Side-chain changes in an antibody Fv designed against an MmcQ/YjbR family protein

The target was an MmcQ/YjbR family DNA-binding protein, with the sequence: MSYKWIDEYLLAKKGVEKDFKEEWKWHRYMISGKLFGAILNYKDERPMITLKCEPSFGTMLRENYEEIIEGYYMNKVHWNSVFLDGNVPEDVIKQMIDMSYNLIFDSLTKKVQKSILS

The starting Fv, its heavy chain (HC) and light chain (LC) each numbered sequentially, was: VH: EVQLVESGGGLVKPGGSLRLSCAASGFTFSDRMMHWVRQTPEKRLEWVATIATNPRYIYFPDSVKGRFTISRDNAKNSLYLQMNSLRAEDTAVYYCARLFHEGRKSRPNALDVWGQGTTVTVSS VL: DIVMTQTPLSLSVTPGQPASISCKSSQRPKSSLFKGSLNWYLQKPGQSPQLLIYYVSKRFSGVPDRFSGSGSGTDFTLKISRVEAEDVGVYYCMQQEALQLTFGGGTKVEIK

Folding the sequences together gives this model.
Amino acid sequence: MSYKWIDEYLLAKKGVEKDFKEEWKWHRYMISGKLFGAILNYKDERPMITLKCEPSFGTMLRENYEEIIEGYYMNKVHWNSVFLDGNVPEDVIKQMIDMSYNLIFDSLTKKVQKSILS
Amino acid sequence: EVQLVESGGGLVKPGGSLRLSCAASGFTFSDRMMHWVRQTPEKRLEWVATIATNPRYIYFPDSVKGRFTISRDNAKNSLYLQMNSLRAEDTAVYYCARLFHEGRKSRPNALDVWGQGTTVTVSS
Amino acid sequence: DIVMTQTPLSLSVTPGQPASISCKSSQRPKSSLFKGSLNWYLQKPGQSPQLLIYYVSKRFSGVPDRFSGSGSGTDFTLKISRVEAEDVGVYYCMQQEALQLTFGGGTKVEIK
């Protein structure tokens, strides 16, 4: 995996909880039980991270980077997957992580948001 | 030689419909994101629609959302703009344009090839 | 909504003299993903727009080196070091945030 910093970057965000879904072999990163990132292996071979994006951002990311594809194994939202054995710039991946975190955080109730920030 | 040629413009009454076509040649059309951009009588340029290489991903500004749709036929190297519920403010020259592709490393968000345009006039 | 403001609205230049066109965005891009997605187009009389400059300062293929772009944040400039008769037309800047493409109002350049 070309990006050894990713786990620490995800966990440094406020309120993030990590678990491992054995059935799917996913490392999940969640805020109050809601997924914002998942690290998994595409066809048991290539590591990738799956993140939520604004739909138009996701479209432009896929047009700009061949390593970015539609969210693999995600059926319900506009999620995108980044292959972690490629050359996507580090700051692009950080921005995708930040966007995913913020989209999920903003979907939480105000009460839960205040609890996370305190 | 890379070319885009628009057609289908004309005079139409408010509330009417019109379908624009854009014929592409000289490049692999299916590999390129495509846009429609219009130029008003005041010479302002306005983005109108986008279709990605996967044609299910289409995007519009609020001003035309719900009234216009964009499609492509990659087998025919053709891009389409269906315009419904036309208004006087839709009067413009309509251009199709191609997203610039600078090799494999970077795809700048610029429009490198434009057609000659087709004129749409919406008038009583 | 982003607004792109170009100044001046028109410019009358003696041949061989420099010209400078300003483009200001009402807000910075929200994401660094599209940082530097500022482009310049020229529409010559009777023609469609043509790409001149992309990524703020990179000249498109075939564009003479008398054209240069610069800027950062919300403030961008196109310079023509020595204006020639073939440079007449309307110049447009364009900024992209995701799939929202926003053009400036245009700057007409003519020879006096």
């Amino acid at each position: 995996m070309s990006y050894k910093w990713i786990d620490e970057y995800l966990l440094a965000k406020k309120g993030v909880e990590k678990d491992f879904k054995e059935e799917w072999k996913w490392h999940r990163y969640m805020i109050s039980g809601k997924l914002f990132g998942a690290i998994l292996n595409y066809k048991d071979e290539r590591p990738m991270i799956t993140l939520k994006c604004e739909p138009s951002f996701g479209t432009m990311l896929r047009e700009n980077y061949e390593e970015i594809i539609e969210g693999y194994y995600m059926n319900k939202v506009h999620w995108n997957s980044v292959f972690l054995d490629g050359n996507v710039p580090e700051d692009v991946i950080k921005q995708m992580i930040d966007m995913s975190y913020n989209l999920i955080f903003d979907s939480l109730t105000k009460k839960v948001q205040k609890s996370i920030l305190s | 030689e890379v070319q885009l040629v628009e057609s289908g413009g004309g005079l139409v009454k408010p509330g009417g419909s019109l379908r624009l076509s854009c014929a592409a040649s000289g490049f692999t059309f299916s590999d390129r994101m495509m846009h429609w951009v219009r130029q008003t009588p005041e010479k302002r340029l306005e983005w109108v629609a986008t279709i990605a290489t996967n044609p299910r991903y289409i995007y519009f500004p609020d001003s035309v959302k719900g009234r216009f749709t964009i499609s492509r036929d990659n087998a025919k190297n053709s891009l389409y703009l269906q315009m419904n519920s036309l208004r006087a403010e839709d009067t413009a020259v309509y251009y199709c344009a191609r997203l610039f592709h600078e090799g494999r490393k970077s795809r700048p968000n610029a429009l490198d090839v434009w057609g000659q345009g087709t004129t749409v006039t919406v008038s009583s | 909504d982003i607004v792109m403001t170009q100044t001046p609205l028109s410019l009358s230049v003696t041949p061989g003299q420099p010209a400078s066109i300003s483009c200001k965005s009402s807000q910075r891009p929200k994401s660094s993903l599209f940082k530097g997605s500022l482009n310049w187009y020229l529409q010559k009389p009777g023609q469609s727009p043509q790409l001149l400059i992309y990524y703020v300062s990179k000249r498109f293929s075939g564009v003479p080196d008398r054209f240069s772009g610069s800027g950062s944040g919300t403030d961008f400039t196109l310079k023509i070091s020595r204006v020639e008769a073939e440079d007449v037309g309307v110049y447009y800047c364009m900024q992209q945030e995701a799939l929202q493409l926003t053009f400036g109002g245009g700057t007409k350049v003519e020879i006096k």

All structures and outcomes were computed predictions, and none was measured in an assay.

The first round put histidine in place of both HC Thr53, in CDR-H2, and LC Ser32, in CDR-L1. The threonine had hydrogen bonded to target Glu63 through backbone and side chain, whereas the serine only grazed target Gln95. As a result of the two changes, predicted affinity fell relative to the parent, meaning the best design so far. The variant could not be placed reliably on the target. Disruption of the bonds to Glu63 was a plausible cause, although neither change was tested alone.

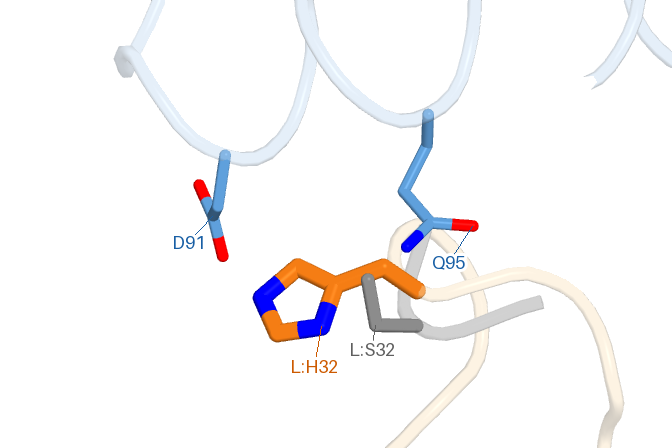
Histidine in place of LC Ser32, overlaid on the parent's pose near target Asp91 and Gln95, with the old side chain gray, the new one orange and target residues blue. Here and below, any dashes link polar atoms that lie close in one sampled model; the text follows the consensus of the predictions, so the two can differ.

Next, glutamate was examined in place of HC Tyr57, a CDR-H2 residue that lay against target Arg62 and Glu70 and hydrogen bonded to the latter. Predicted binding was essentially unaffected, and the parent was kept. The glutamate formed a salt bridge with Arg62 and a hydrogen bond to target Thr59, gains perhaps offset by the missing ring and by repulsion from Glu70.

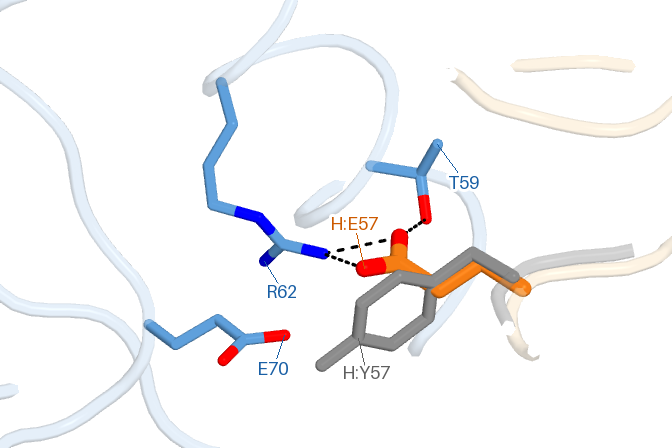
Glutamate in place of HC Tyr57, with target Thr59, Arg62 and Glu70.

The third round concerned glutamine in place of LC Ala98, which rested against target Ser56 and Phe57 from CDR-L3. Modelled binding worsened, and the alanine stayed. No dependable structure emerged, but a long polar side chain may have fitted poorly where a methyl group already reached the target.

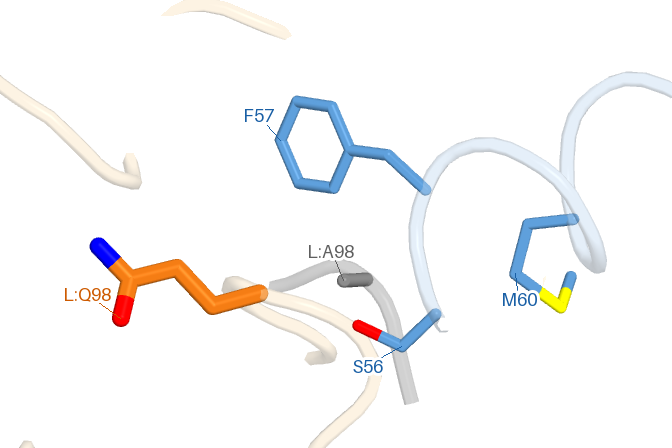
Glutamine in place of LC Ala98, overlaid on the parent's pose with target Ser56, Phe57 and Met60.

Asparagine was then tried in place of the adjacent LC Leu99, which contacted target Ser56, Thr59 and Met60. The change appeared to hurt predicted binding and was dropped. Its contacts were uncertain. Since asparagine is close to leucine in size, the likelier fault was a polar amide set against the nonpolar methionine.

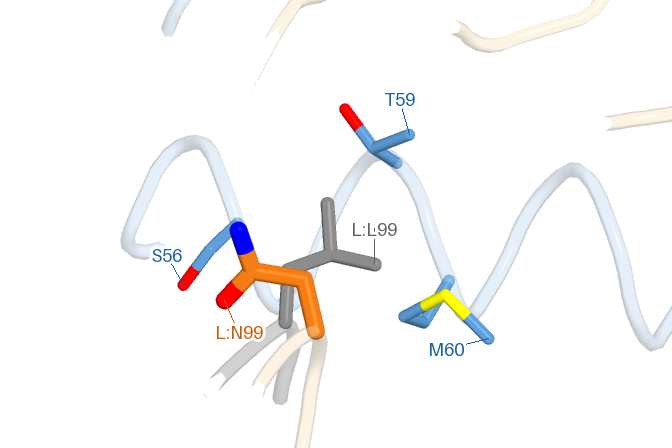
Asparagine in place of LC Leu99, with target Ser56, Thr59 and Met60.

The fifth round put tryptophan in place of LC Ala98, the small residue against target Ser56 and Phe57. In the prediction this mutant looked like a step backward, and it was set aside. Its binding mode was unresolved, but with both an amide and an aromatic ring faring worse than alanine, limited room was the simplest explanation.

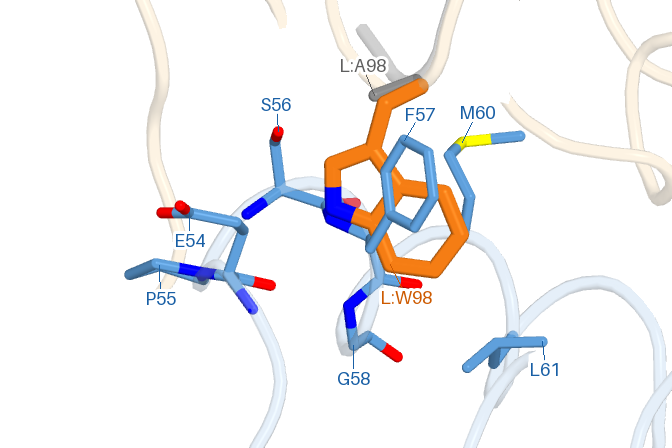
Tryptophan in place of LC Ala98, overlaid on the parent's pose among target residues including Ser56, Phe57 and Met60.

Histidine was assessed in place of HC Asn54, which hydrogen bonded to target Glu70 from CDR-H2. The computed effect was detrimental, so the asparagine was retained. The complex was too uncertain to interpret, although the larger ring may have been unable to present a donor at the distance and angle the amide had offered.

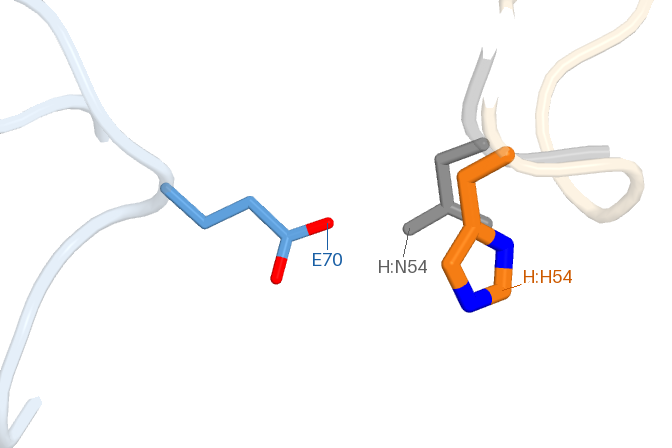
Histidine in place of HC Asn54, overlaid on the parent's pose beside target Glu70.

The seventh round introduced isoleucine in place of LC Phe34, whose ring met target Phe57 and Met60 from CDR-L1. Some predicted affinity was lost as a result, and the parent stood. No trustworthy pose was obtained. Hydrophobicity alone seemed insufficient here, possibly because a branched aliphatic group could not reproduce the fit of a flat ring against aromatic and sulfur-containing neighbors.

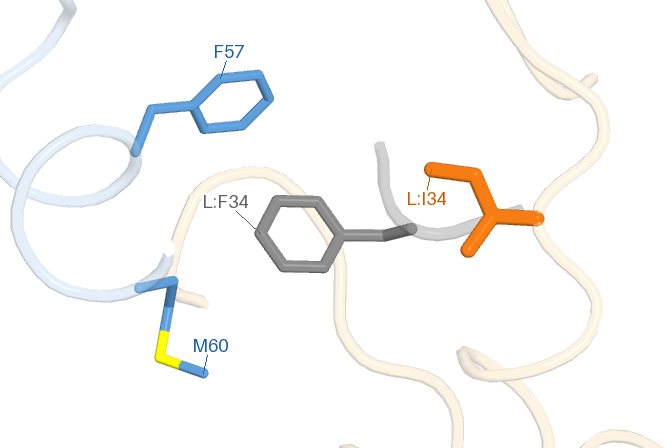
Isoleucine in place of LC Phe34, overlaid on the parent's pose with target Phe57 and Met60.

Leucine was examined in place of HC Ala52, a CDR-H2 residue in marginal contact with target Thr59 and Glu63. Modelled binding was diminished, and the change was not kept. The variant had no well-defined placement, but the added bulk may have crowded the spot where neighboring HC Thr53 engaged Glu63.

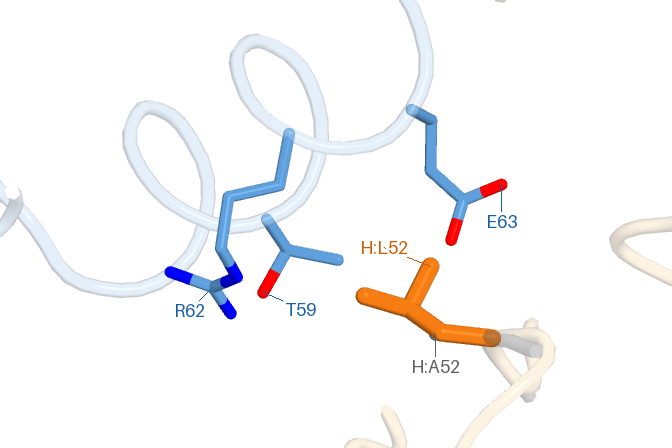
Leucine in place of HC Ala52, overlaid on the parent's pose with target Thr59, Arg62 and Glu63.

The ninth round dealt with threonine in place of LC Ser31, which touched target Phe57 from CDR-L1. Predicted binding held, and the parent remained. Threonine preserved that contact, while LC Ser32 gained a hydrogen bond to target Asp91 and a backbone hydrogen bond to target Gln95. LC Leu33, however, lost contact with target Val92, so the loop appeared to have made a roughly even trade.

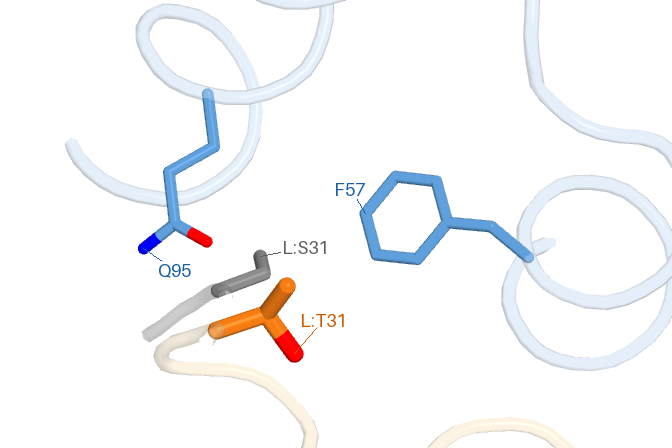
Threonine in place of LC Ser31, with target Phe57 and Gln95.

Tyrosine was tried in place of HC Arg107 in CDR-H3. The arginine had lain along target Glu63 and Asn64 and hydrogen bonded to the backbone of Glu63. The change seemed to harm computed binding and was discarded. New contacts could not be assigned, but a rigid, neutral ring may have lacked both the reach and the favorable charge of arginine near this acidic surface.

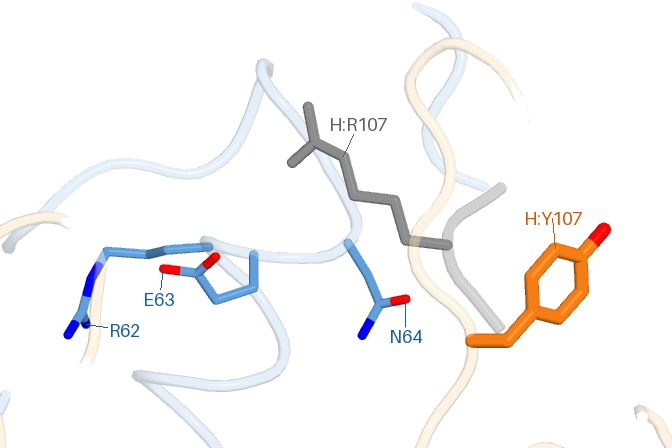
Tyrosine in place of HC Arg107, overlaid on the parent's pose with target Arg62, Glu63 and Asn64.

The eleventh round combined tyrosine in place of LC Ser31 with valine in place of LC Ser32. The first serine had contacted target Phe57, and the second had brushed target Gln95. This double mutant looked like an improvement in predicted binding and became the parent. LC Tyr31 reached target Phe57, Gln95 and Met99, while LC Val32 settled against target Asp91, Val92 and Gln95. Both LC Val32 and LC Lys30 made backbone hydrogen bonds to Gln95. LC Leu33 exchanged Val92 for target Met60 and Asn64, and HC Arg107 ceased to pack against target Glu63. The larger side chains probably covered helical surface that the serines had left open, though the benefit could be assigned only to the pair.

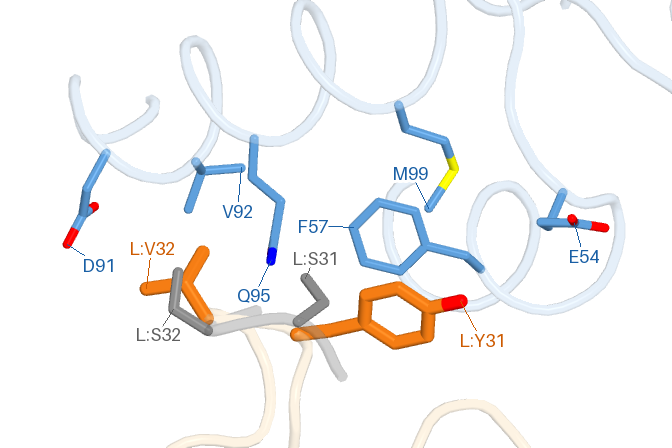
Tyrosine and valine in place of LC Ser31 and Ser32, with target Phe57, Asp91, Val92, Gln95 and Met99.

On this parent, valine was assessed in place of LC Leu99, which touched target Ser56, Thr59 and Met60. The computed effect was beneficial, and the change was carried forward. Valine kept Ser56 and Met60 but gave up Thr59, so the contacts alone did not explain the gain. Together with the asparagine result, it suggested a preference for a compact nonpolar group.

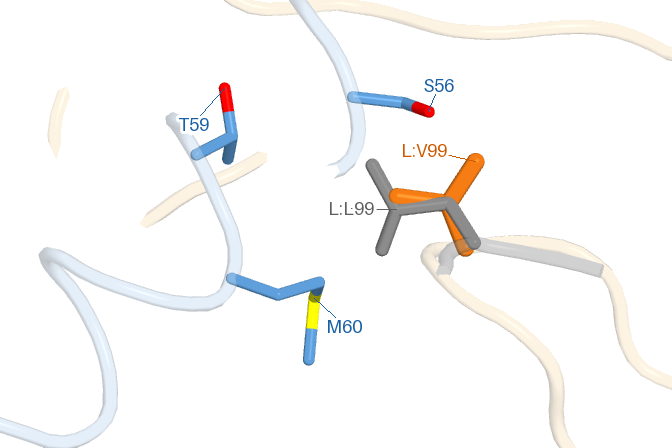
Valine in place of LC Leu99, with target Ser56, Thr59 and Met60.

The thirteenth round put arginine in place of HC Ser106, a CDR-H3 residue that scarcely reached target Asn64. Predicted affinity was neither gained nor lost, and the serine was kept. Arginine made the same glancing contact, which suggested that its charge found no partner from this peripheral position.

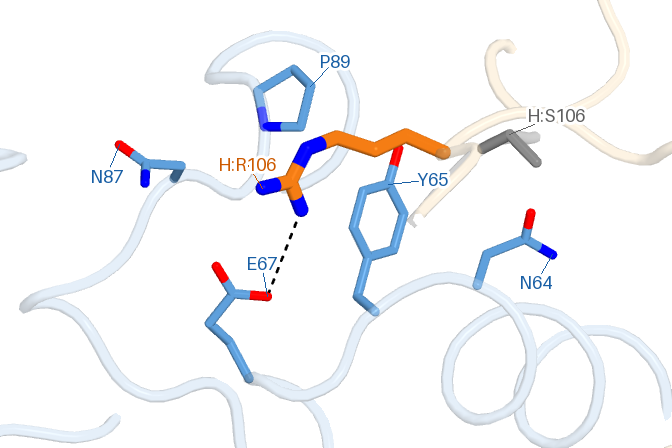
Arginine in place of HC Ser106, with target Asn64, Tyr65, Glu67 and Asn87.

Threonine in place of HC Ala52 was examined together with tyrosine in place of LC Phe34. The alanine had lightly touched target Thr59 and Glu63, and the phenylalanine had rested on target Phe57 and Met60. Modelled binding was greatly diminished, and neither change was retained. HC Thr52 now pressed against Thr59 and Glu63, while LC Tyr34 kept the old ring's partners. Nearby, HC Asn54 lost its hydrogen bond to target Glu70, and HC Tyr57 lost its packing against target Arg62 and a hydrogen bond that it made in the parent to the backbone of target Lys76. These losses suggested that bulk at HC position 52 displaced CDR-H2, in keeping with the leucine result, but a penalty for placing the tyrosine hydroxyl on a nonpolar patch could not be excluded.

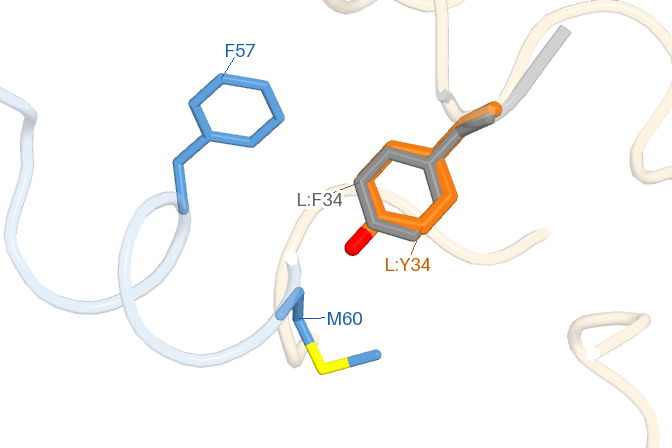
Tyrosine in place of LC Phe34, with target Phe57 and Met60.

The fifteenth round concerned aspartate in place of HC Tyr57, which lay against target Arg62 and Glu70 and hydrogen bonded to Glu70 and the target Lys76 backbone. Predicted binding held, and the tyrosine stayed. Like glutamate, aspartate formed a salt bridge with Arg62 and a hydrogen bond to target Thr59, against which it also packed. It sat near the negative charge of Glu70, however, and LC Phe34 lost contact with target Phe57. Gains and losses again appeared to cancel.

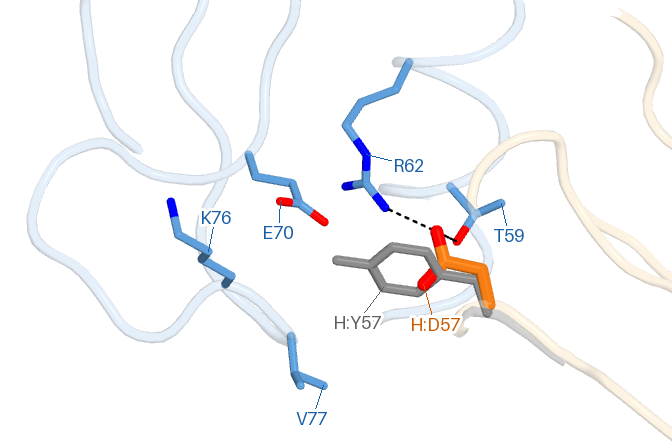
Aspartate in place of HC Tyr57, with target Thr59, Arg62, Glu70 and Lys76.

Lysine was tried in place of HC Leu99, a CDR-H3 residue that only skimmed target Met60. The change appeared to help predicted binding, and the variant became the parent. The lysine lay against target Glu63 and hydrogen bonded to target Asn64, which also gained a bond from HC Asn109. Meanwhile HC Tyr59 lost its packing and hydrogen bond to target Pro55, and LC Ala98 lost contact with target Ser56. A long side chain ending in an amine probably suited this polar, acidic stretch well enough to outweigh those losses, although no salt bridge was seen for it.

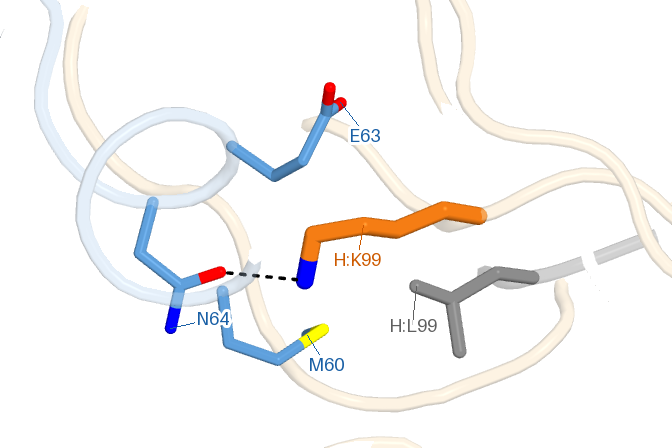
Lysine in place of HC Leu99, with target Met60, Glu63 and Asn64.

The seventeenth round put tyrosine in place of HC Asn109, the CDR-H3 residue now hydrogen bonded to target Asn64. The mutant looked like a step backward in modelled binding and was not adopted. Tyrosine kept the bond and packed against target Met60 and Asn64, and HC Tyr59 regained its bond to the target Pro55 backbone. Yet HC Lys99 lost contact with target Glu63, and LC Lys30 lost its backbone bond to target Gln95. The ring may have been accommodated at the expense of more useful interactions.

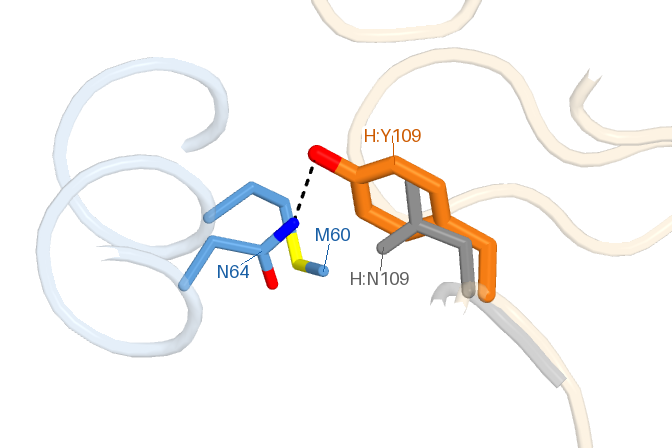
Tyrosine in place of HC Asn109, with target Met60 and Asn64.

The best design overall came from the sixteenth round and carried LC Tyr31, LC Val32, LC Val99 and HC Lys99. It was predicted to bind far better than the start, with a confidently modelled interface, and its sequence was: VH: EVQLVESGGGLVKPGGSLRLSCAASGFTFSDRMMHWVRQTPEKRLEWVATIATNPRYIYFPDSVKGRFTISRDNAKNSLYLQMNSLRAEDTAVYYCARKFHEGRKSRPNALDVWGQGTTVTVSS VL: DIVMTQTPLSLSVTPGQPASISCKSSQRPKYVLFKGSLNWYLQKPGQSPQLLIYYVSKRFSGVPDRFSGSGSGTDFTLKISRVEAEDVGVYYCMQQEAVQLTFGGGTKVEIK

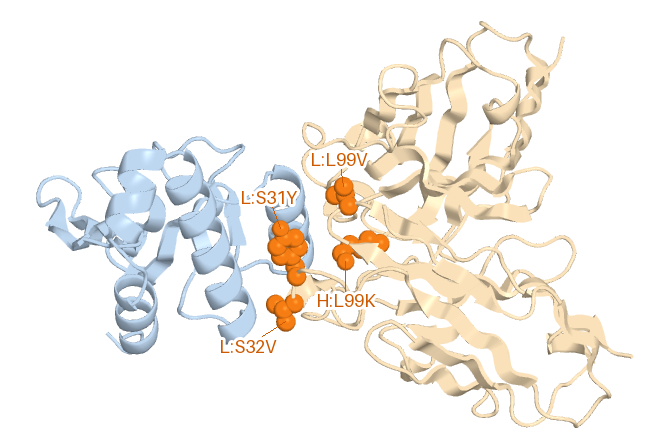
The whole final complex, with the target pale blue, the binder pale orange and the side chains that differ from the start as orange spheres.

Taken together, the predictions favored a light chain that covered the target's helical surface around Phe57, Met60, Val92 and Met99 with largely nonpolar side chains. That meant tyrosine and valine as a pair at LC positions 31 and 32, beside LC Leu33, with phenylalanine at 34, a small residue at 98 and a compact hydrophobic one at 99. From the heavy chain they favored hydrogen bonding to target Glu63, Asn64 and Glu70, supplied by HC Thr53, Asn54, Lys99 and Asn109, with arginine preferred to tyrosine at 107. HC Met33 and Tyr59 also sat in the final interface, and HC Lys105 formed salt bridges with target Glu66 and Glu67, but these positions were not varied.

HC position 57 tolerated either acidic residue, and HC position 106 tolerated arginine, without predicted gain. The predictions disfavored added bulk at LC 98, HC 52 and HC 109, a polar amide at LC 99, isoleucine at LC 34 and histidine at HC 54. Larger side chains appeared useful where they reached open target surface, and costly where they crowded contacts already in place.